# A minibinder for a DUF2513 protein

The target is a DUF2513 domain-containing protein from Agrobacterium, and the sequence shown may cover only one domain of it.

Target: MRRDMDLIRALLLRFEKLHQTIGTILFELDDKDLQFEDYDPLVVAAHIRLMAEGRLIDAKVTGQGATMLNGITWAGHDFLDSVRDDRIWAKTKEGLHEAGGFTLDLAKALAKGLLKKQLENLTGVSIDI

Starting design, a 66-residue minibinder: SEPEARREIRRVLGILKPEQRAIAEAALADWRRSPEGRRLSGEAGETAALQFLSQFVWDNFDLSNN

Co-folded model of the target and the binder:
């Protein structure tokens, strides 16, 4: 299974919305709160496991695909904030396709570079982010 | 109607193997009898119980084979 950049971003947005307080949330494999129209629940659970292994989220996935979510990590928030804007995300994906692949580090670096440029245009100030 | 936290407690217990569930149920019962478990009642009390149980499960079990 190839990692889906759009699903990873969509999951971070969904977890940010759902995890409003300190504590652990349980999601069953086909939980209505983790349904994404174009994605099989097993593909969603597999991405959650990969995102946990990559330390974007603090979560555990059971063998049957249930998720216990403790939250988004600092690194996960930093990545999400870099790609939150739809136009930034679209341009980031274009850059990743031209580079021939996706890594979180490359996506984050591209997105932060685009965000820095946008902020410099709005403020007239050189920003190191 | 039943508090949302009580339904969630059953869902958390439901992902556990029988031996794990017995341990978690015993721990939850002990916590409910503690000063901390008695601090809140009603829906707030059930929310606190869910938070205790979820953390207990997280800390004490390897769920990779559940």

The site on the target is built from strand residues L26, D58 to T62, A66, M68 and N70, and loop residues G23, T24, E28, G63 and Q64. The binder meets it with helix 1, helix 4 and a C-terminal loop.

All structures and changes in binding described here are computed, and none has been measured. Each step mutates the current lead, initially the starting design, and is judged against it.

## Helices 4 and 1

We begin with S54A, in helix 4, where the binder's serine rests against target T24. For the S54A variant, we'd expect binding to be weaker than the current lead's. Alanine still touches T24, so the contacts do not explain the cost of removing the hydroxyl.

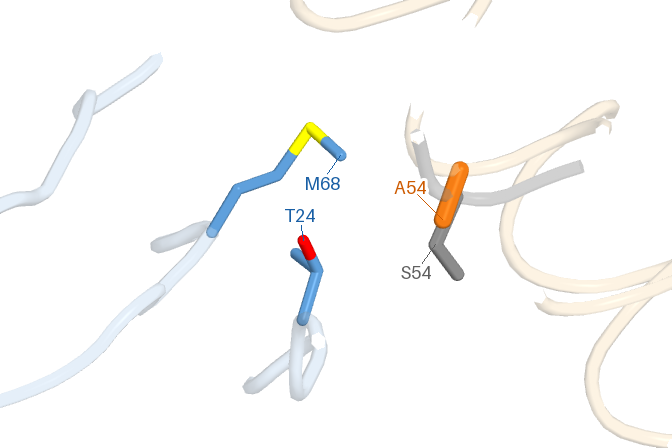
S54A beside target T24 and M68, with the old side chain gray, the new one orange and target residues blue. In every panel, a dashed line is a polar contact in that particular model; the text follows the consensus of the predictions, so the two can differ.

Next is R11A+F61D. Binder R11, in helix 1, forms salt bridges with target E28 and D31, while binder F61, in the loop, grazes target K60. The short version: likely much worse binding. The variant has no reliable placement on the target. Removing a positive charge and adding a negative one may both hurt near these acidic residues.

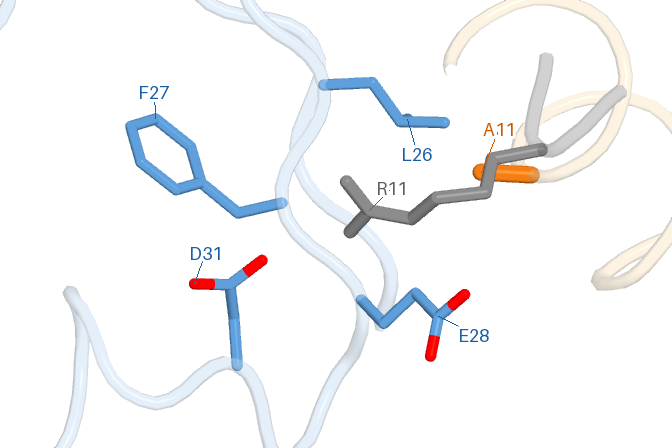
R11A near target L26, F27, E28 and D31.

In S54V+S64G, binder S54 lies against target T24, and binder S64 makes a backbone hydrogen bond with target G63. With the pair introduced, predicted affinity falls sharply, and no dependable complex emerges. Branched valine may fit poorly in the helix, or glycine may loosen the loop.

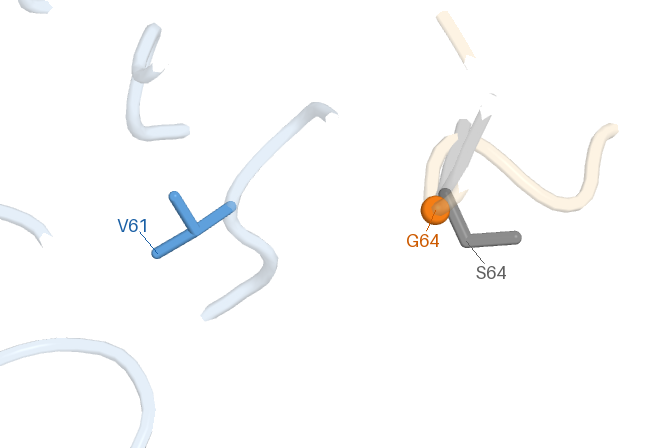
S64G near target V61.

E8L+I15A alters helix 1, where binder E8 skims target L26 and binder I15 nestles against target L26 and M68. We'd expect binding to be far weaker than the current lead's. The binding arrangement becomes uncertain. Lost hydrophobic contact at position 15 is a plausible cause, though E8L may contribute.

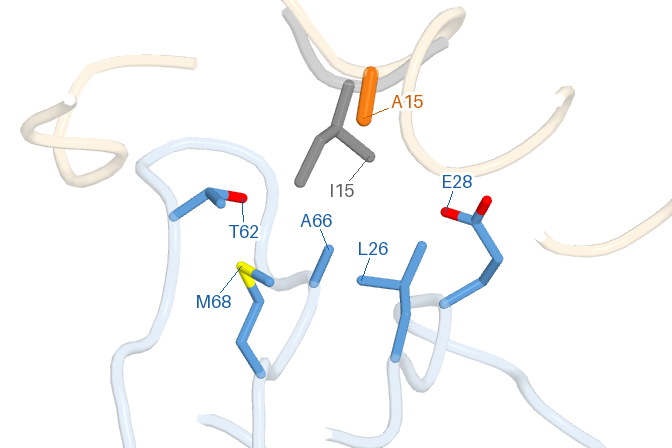
I15A, laid onto the earlier design's pose, near target L26, E28, T62, A66 and M68.

## The aromatic residues of helix 4

The next step is S54A+W58F. Binder S54 touches target T24. Binder W58 lies across target D58, A59, K60, M68 and N70, and has a backbone hydrogen bond to K60. The short version: likely much better binding, and this becomes the current lead.

A54 stays against T24, and phenylalanine keeps the tryptophan's contacts while also reaching T24. Binder Q55 gains a hydrogen bond to T24, binder F61 a backbone hydrogen bond to K60, and binder L63 a contact with K60. Since S54A alone was unfavorable, W58F appears to drive the gain, perhaps because a smaller ring lets its neighbors settle against the target.

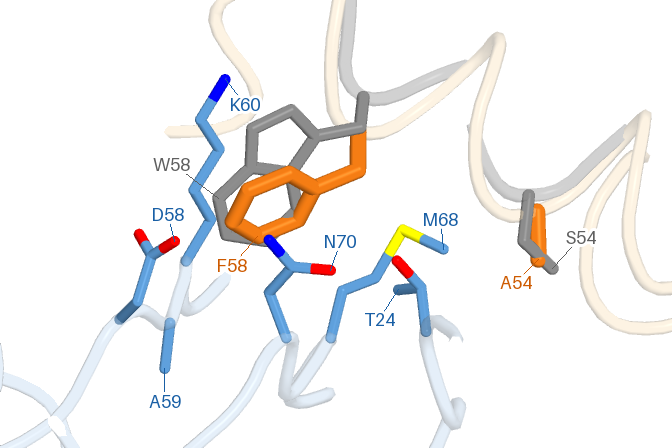
S54A+W58F with target T24, D58, A59, K60, M68 and N70.

F52W enlarges a binder residue that has no persistent contact with the target. With F52W introduced, predicted affinity holds about steady. Tryptophan makes no lasting contact either, which probably explains the indifference. The lead keeps F52.

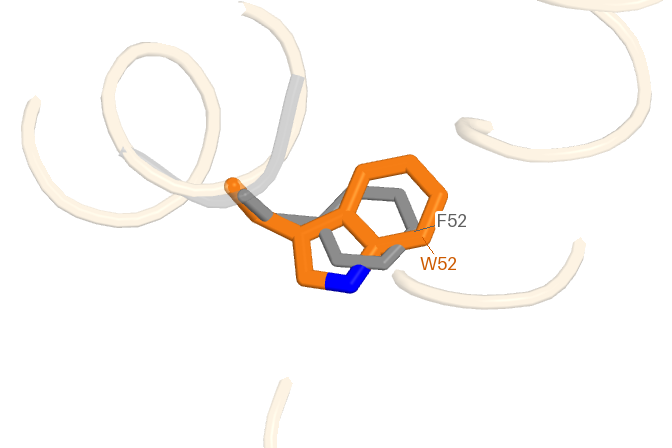
F52W, with no target residue close enough to draw.

F58Y adds a hydroxyl to the binder ring that spans target T24, D58 to K60, M68 and N70. For this variant, we'd expect weaker binding than the current lead's. Tyrosine gains a hydrogen bond to the backbone of target A59 but loses contact with target D58. A buried hydroxyl must give up its water, and the new bond may not repay that cost.

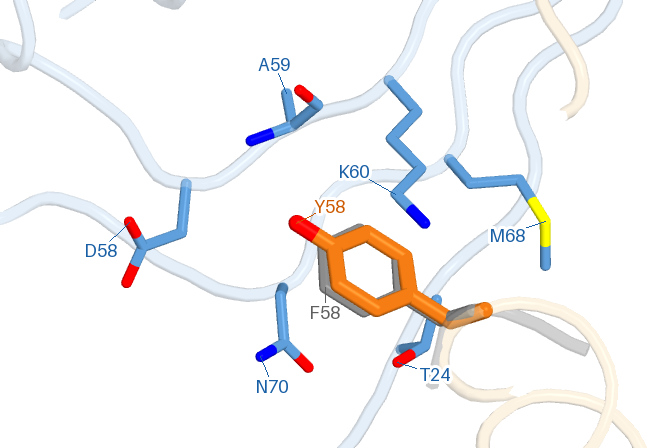
F58Y with target T24, D58, A59, K60, M68 and N70.

## The C-terminal loop and its neighbors

In A54P+L63I, binder A54 touches target T24, and binder L63 sits against target K60 and M68. The short version: likely no real change, so the lead stands. Proline keeps the T24 contact, while isoleucine keeps leucine's partners and adds target T62. Both replacements may be tolerated as nonpolar residues of similar size, or their effects may cancel.

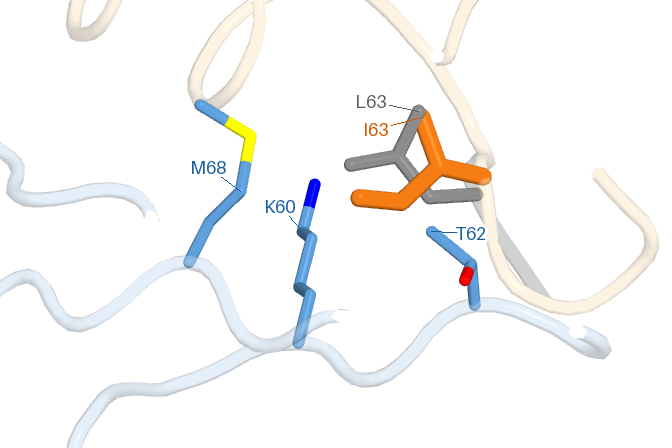
L63I with target K60, T62 and M68.

L63Q puts an amide in place of that same binder leucine, against target K60 and M68. With L63Q introduced, predicted affinity drops steeply, and the binder has no convincing position. Methionine and the stem of a lysine offer a greasy surface, so we infer that position 63 needs a hydrophobic side chain.

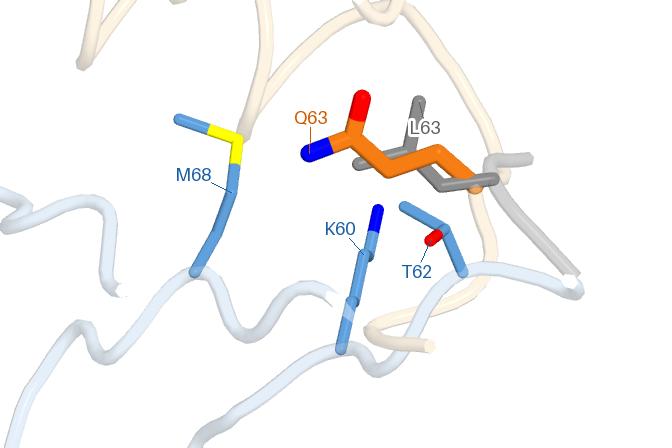
L63Q, laid onto the earlier design's pose, near target K60, T62 and M68.

Now consider A54Q+N66R. Binder A54 touches target T24. Binder N66, the terminal residue, leans on target T62 and makes backbone hydrogen bonds with target G63 and Q64. We'd expect much weaker binding than the current lead's. No trustworthy complex is found. Either longer side chain might disturb the fit.

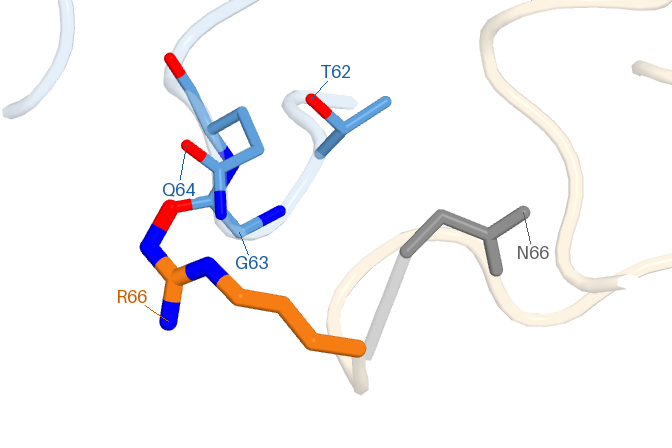
N66R near target T62, G63 and Q64.

A54S+N66Q changes the same binder residues, which meet target T24 and target T62 to Q64, respectively. The short version: likely worse binding. Serine still touches T24, but glutamine only brushes T62 and G63. The backbone bonds from position 66 disappear, as does the one between binder S64 and target G63. A loosened tail could explain the decline, though A54S may share in it.

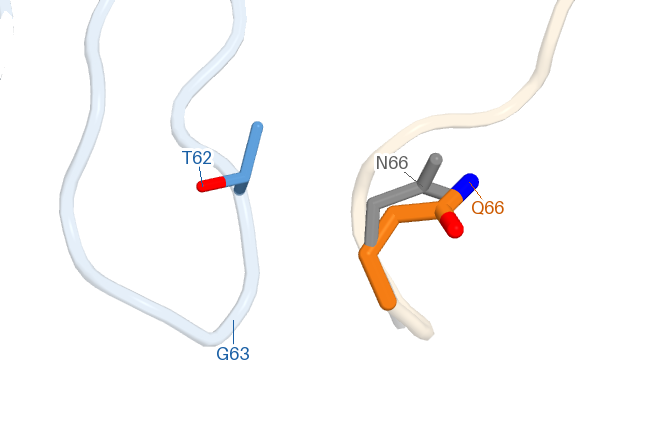
N66Q beside target T62 and G63.

A54F places a large ring where the binder's alanine meets target T24. With A54F introduced, predicted affinity falls. The ring reaches target T24, L26 and M68, binder R11 now touches L26, and binder L63 gains a backbone bond with target G63. However, binder V12 loses L26, and binder Q55 and F58 lose their hold on T24. The ring seems to win its contacts by displacing others.

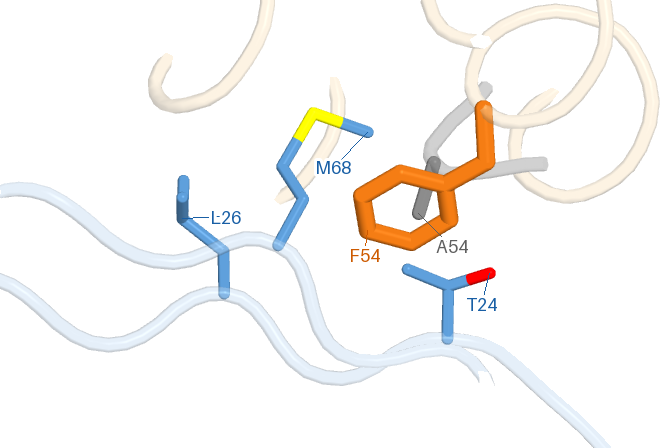
A54F with target T24, L26 and M68.

R7V+N66Q pairs a helix 1 residue that has no lasting target contact with the binder's terminal asparagine, which meets target T62, G63 and Q64. For this variant, we'd expect binding to be far weaker than the current lead's. Its placement is unresolved. N66Q did less harm when paired with A54S, so R7V may add to the damage, although the contacts do not show how.

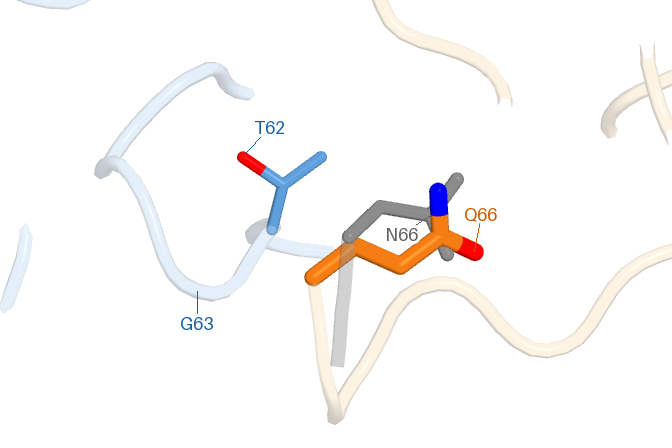
N66Q, laid onto the earlier design's pose, near target T62 and G63.

F58A+N66L removes the binder ring lying over target T24, D58 to K60, M68 and N70, and replaces the asparagine beside target T62 to Q64. The short version: likely much worse binding, with no credible docked arrangement. Alanine cannot cover the ring's broad footprint, a probable cause, but N66L cannot be ruled out.

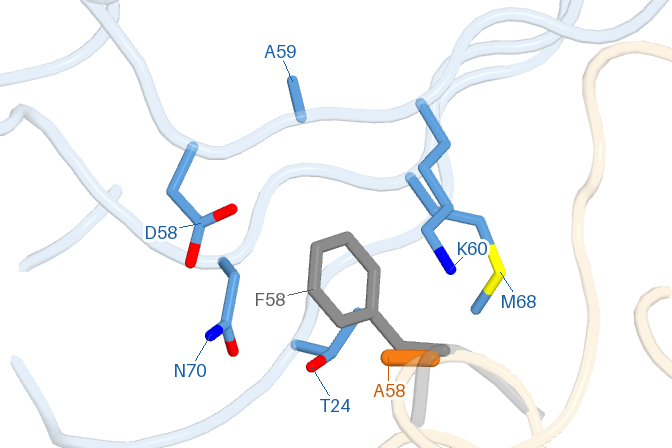
F58A, laid onto the earlier design's pose, near target T24, D58, A59, K60, M68 and N70.

## Along the helices

V57A trims a helix 4 residue of the binder that presses against target M68. With V57A introduced, predicted affinity falls a long way. Alanine scarcely reaches the methionine. Valine's methyl groups probably fill a space in the hydrophobic cluster that binder I15, F58 and L63 also form around M68.

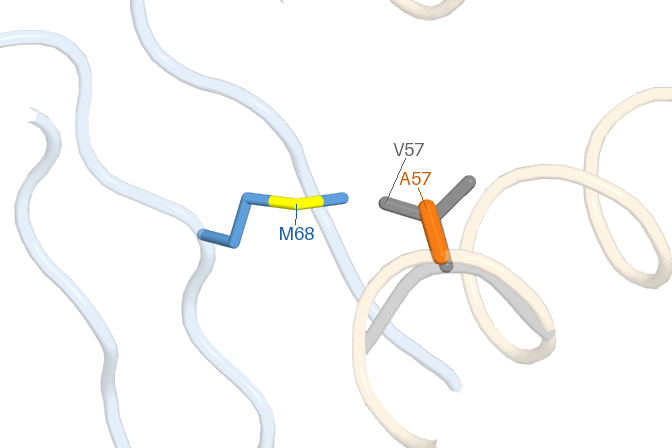
V57A beside target M68.

L50A shortens another helix 4 residue, one with no sustained target contact. For the L50A variant, we'd expect binding to be stronger than the current lead's, and it becomes the new lead. Alanine also stays clear of the target, and binder R11 loses its salt bridge with target E28. These contacts do not explain the gain, which may come from a shift within the binder.

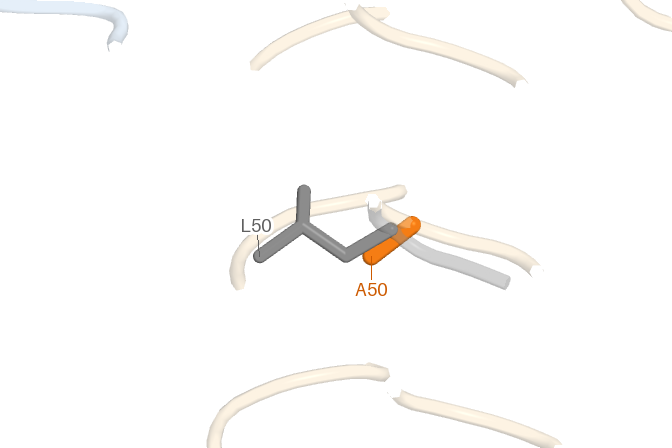
L50A, with no target residue close enough to draw.

In R11K+L63F, binder R11 by now only grazes target L26 and E28, while binder L63 rests on target K60, T62 and M68. The short version: likely worse binding. Lysine lies against E28 and restores the salt bridge, and phenylalanine keeps leucine's partners. Binder I15 gains contact with T62 as binder N66 loses it. The larger ring may crowd the tail, but the mutations' effects cannot be separated.

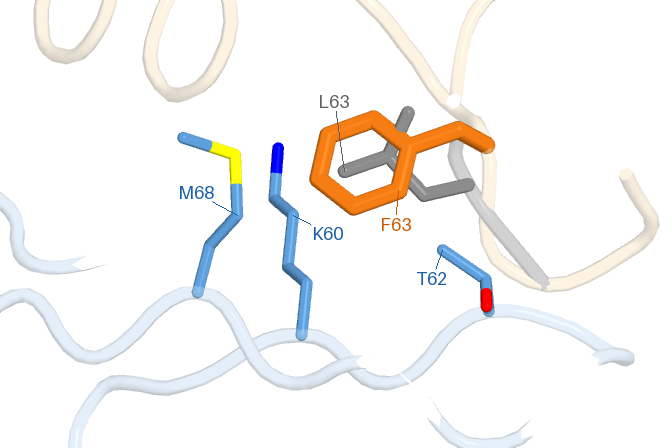
L63F with target K60, T62 and M68.

E8L+A54I replaces binder E8, at the fringe of target L26, and binder A54, against target T24. With both introduced, predicted affinity falls sharply. Each new residue keeps much the same contact, but binder Q55 loses a hydrogen bond to target N70, and binder N66 leaves target T62. Isoleucine may wedge helix 4 out of place, though E8L, never tested alone, could also be responsible.

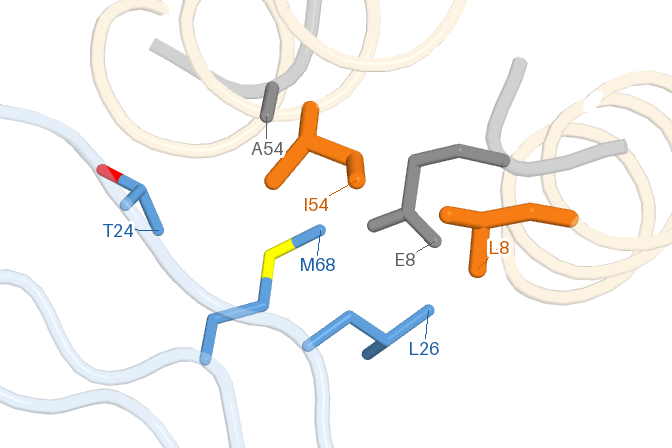
E8L+A54I with target T24, L26 and M68.

## The whole interface

The best design overall carries L50A+S54A+W58F. It is predicted to bind far better than the starting design, and its interface is modelled with confidence.

Final design: SEPEARREIRRVLGILKPEQRAIAEAALADWRRSPEGRRLSGEAGETAAAQFLAQFVFDNFDLSNN

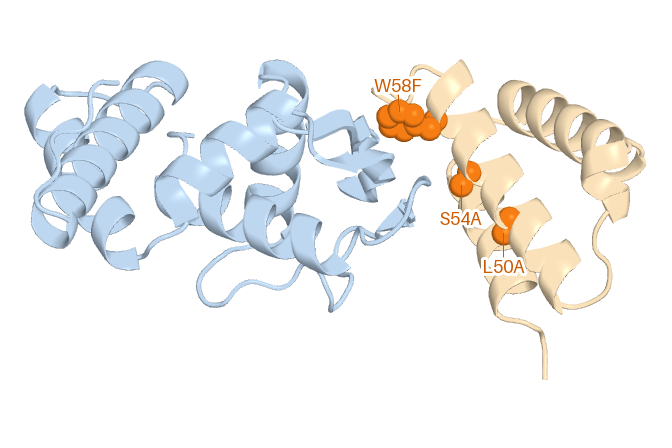
The final complex, with the target pale blue, the binder pale orange and side chains that differ from the start as orange spheres.

The predictions favor a closely fitted hydrophobic cluster around target M68. Binder position 58 does best with phenylalanine, ahead of tryptophan or tyrosine. Position 57 needs more bulk than alanine, and position 63 suits leucine or perhaps isoleucine, but not glutamine. Binder V12 and I15 extend this nonpolar surface over target L26.

Around the cluster, the favored design keeps hydrogen bonds from binder Q55 to target T24 and N70, and backbone bonds from binder F58 and F61 to target K60. Binder S64 and N66 pair with the target's G63–Q64 loop. Every variant that replaced either is predicted to bind worse, though each carried a second mutation. Position 54 appears to prefer a small side chain, and position 50, away from the target, favors alanine over leucine.

The predictions argue against hollowing out the cluster, putting polar groups into it or adding bulk at position 54. An extra hydrogen bond or salt bridge does not ensure better predicted binding here, and preserving the fit around M68 appears to matter more.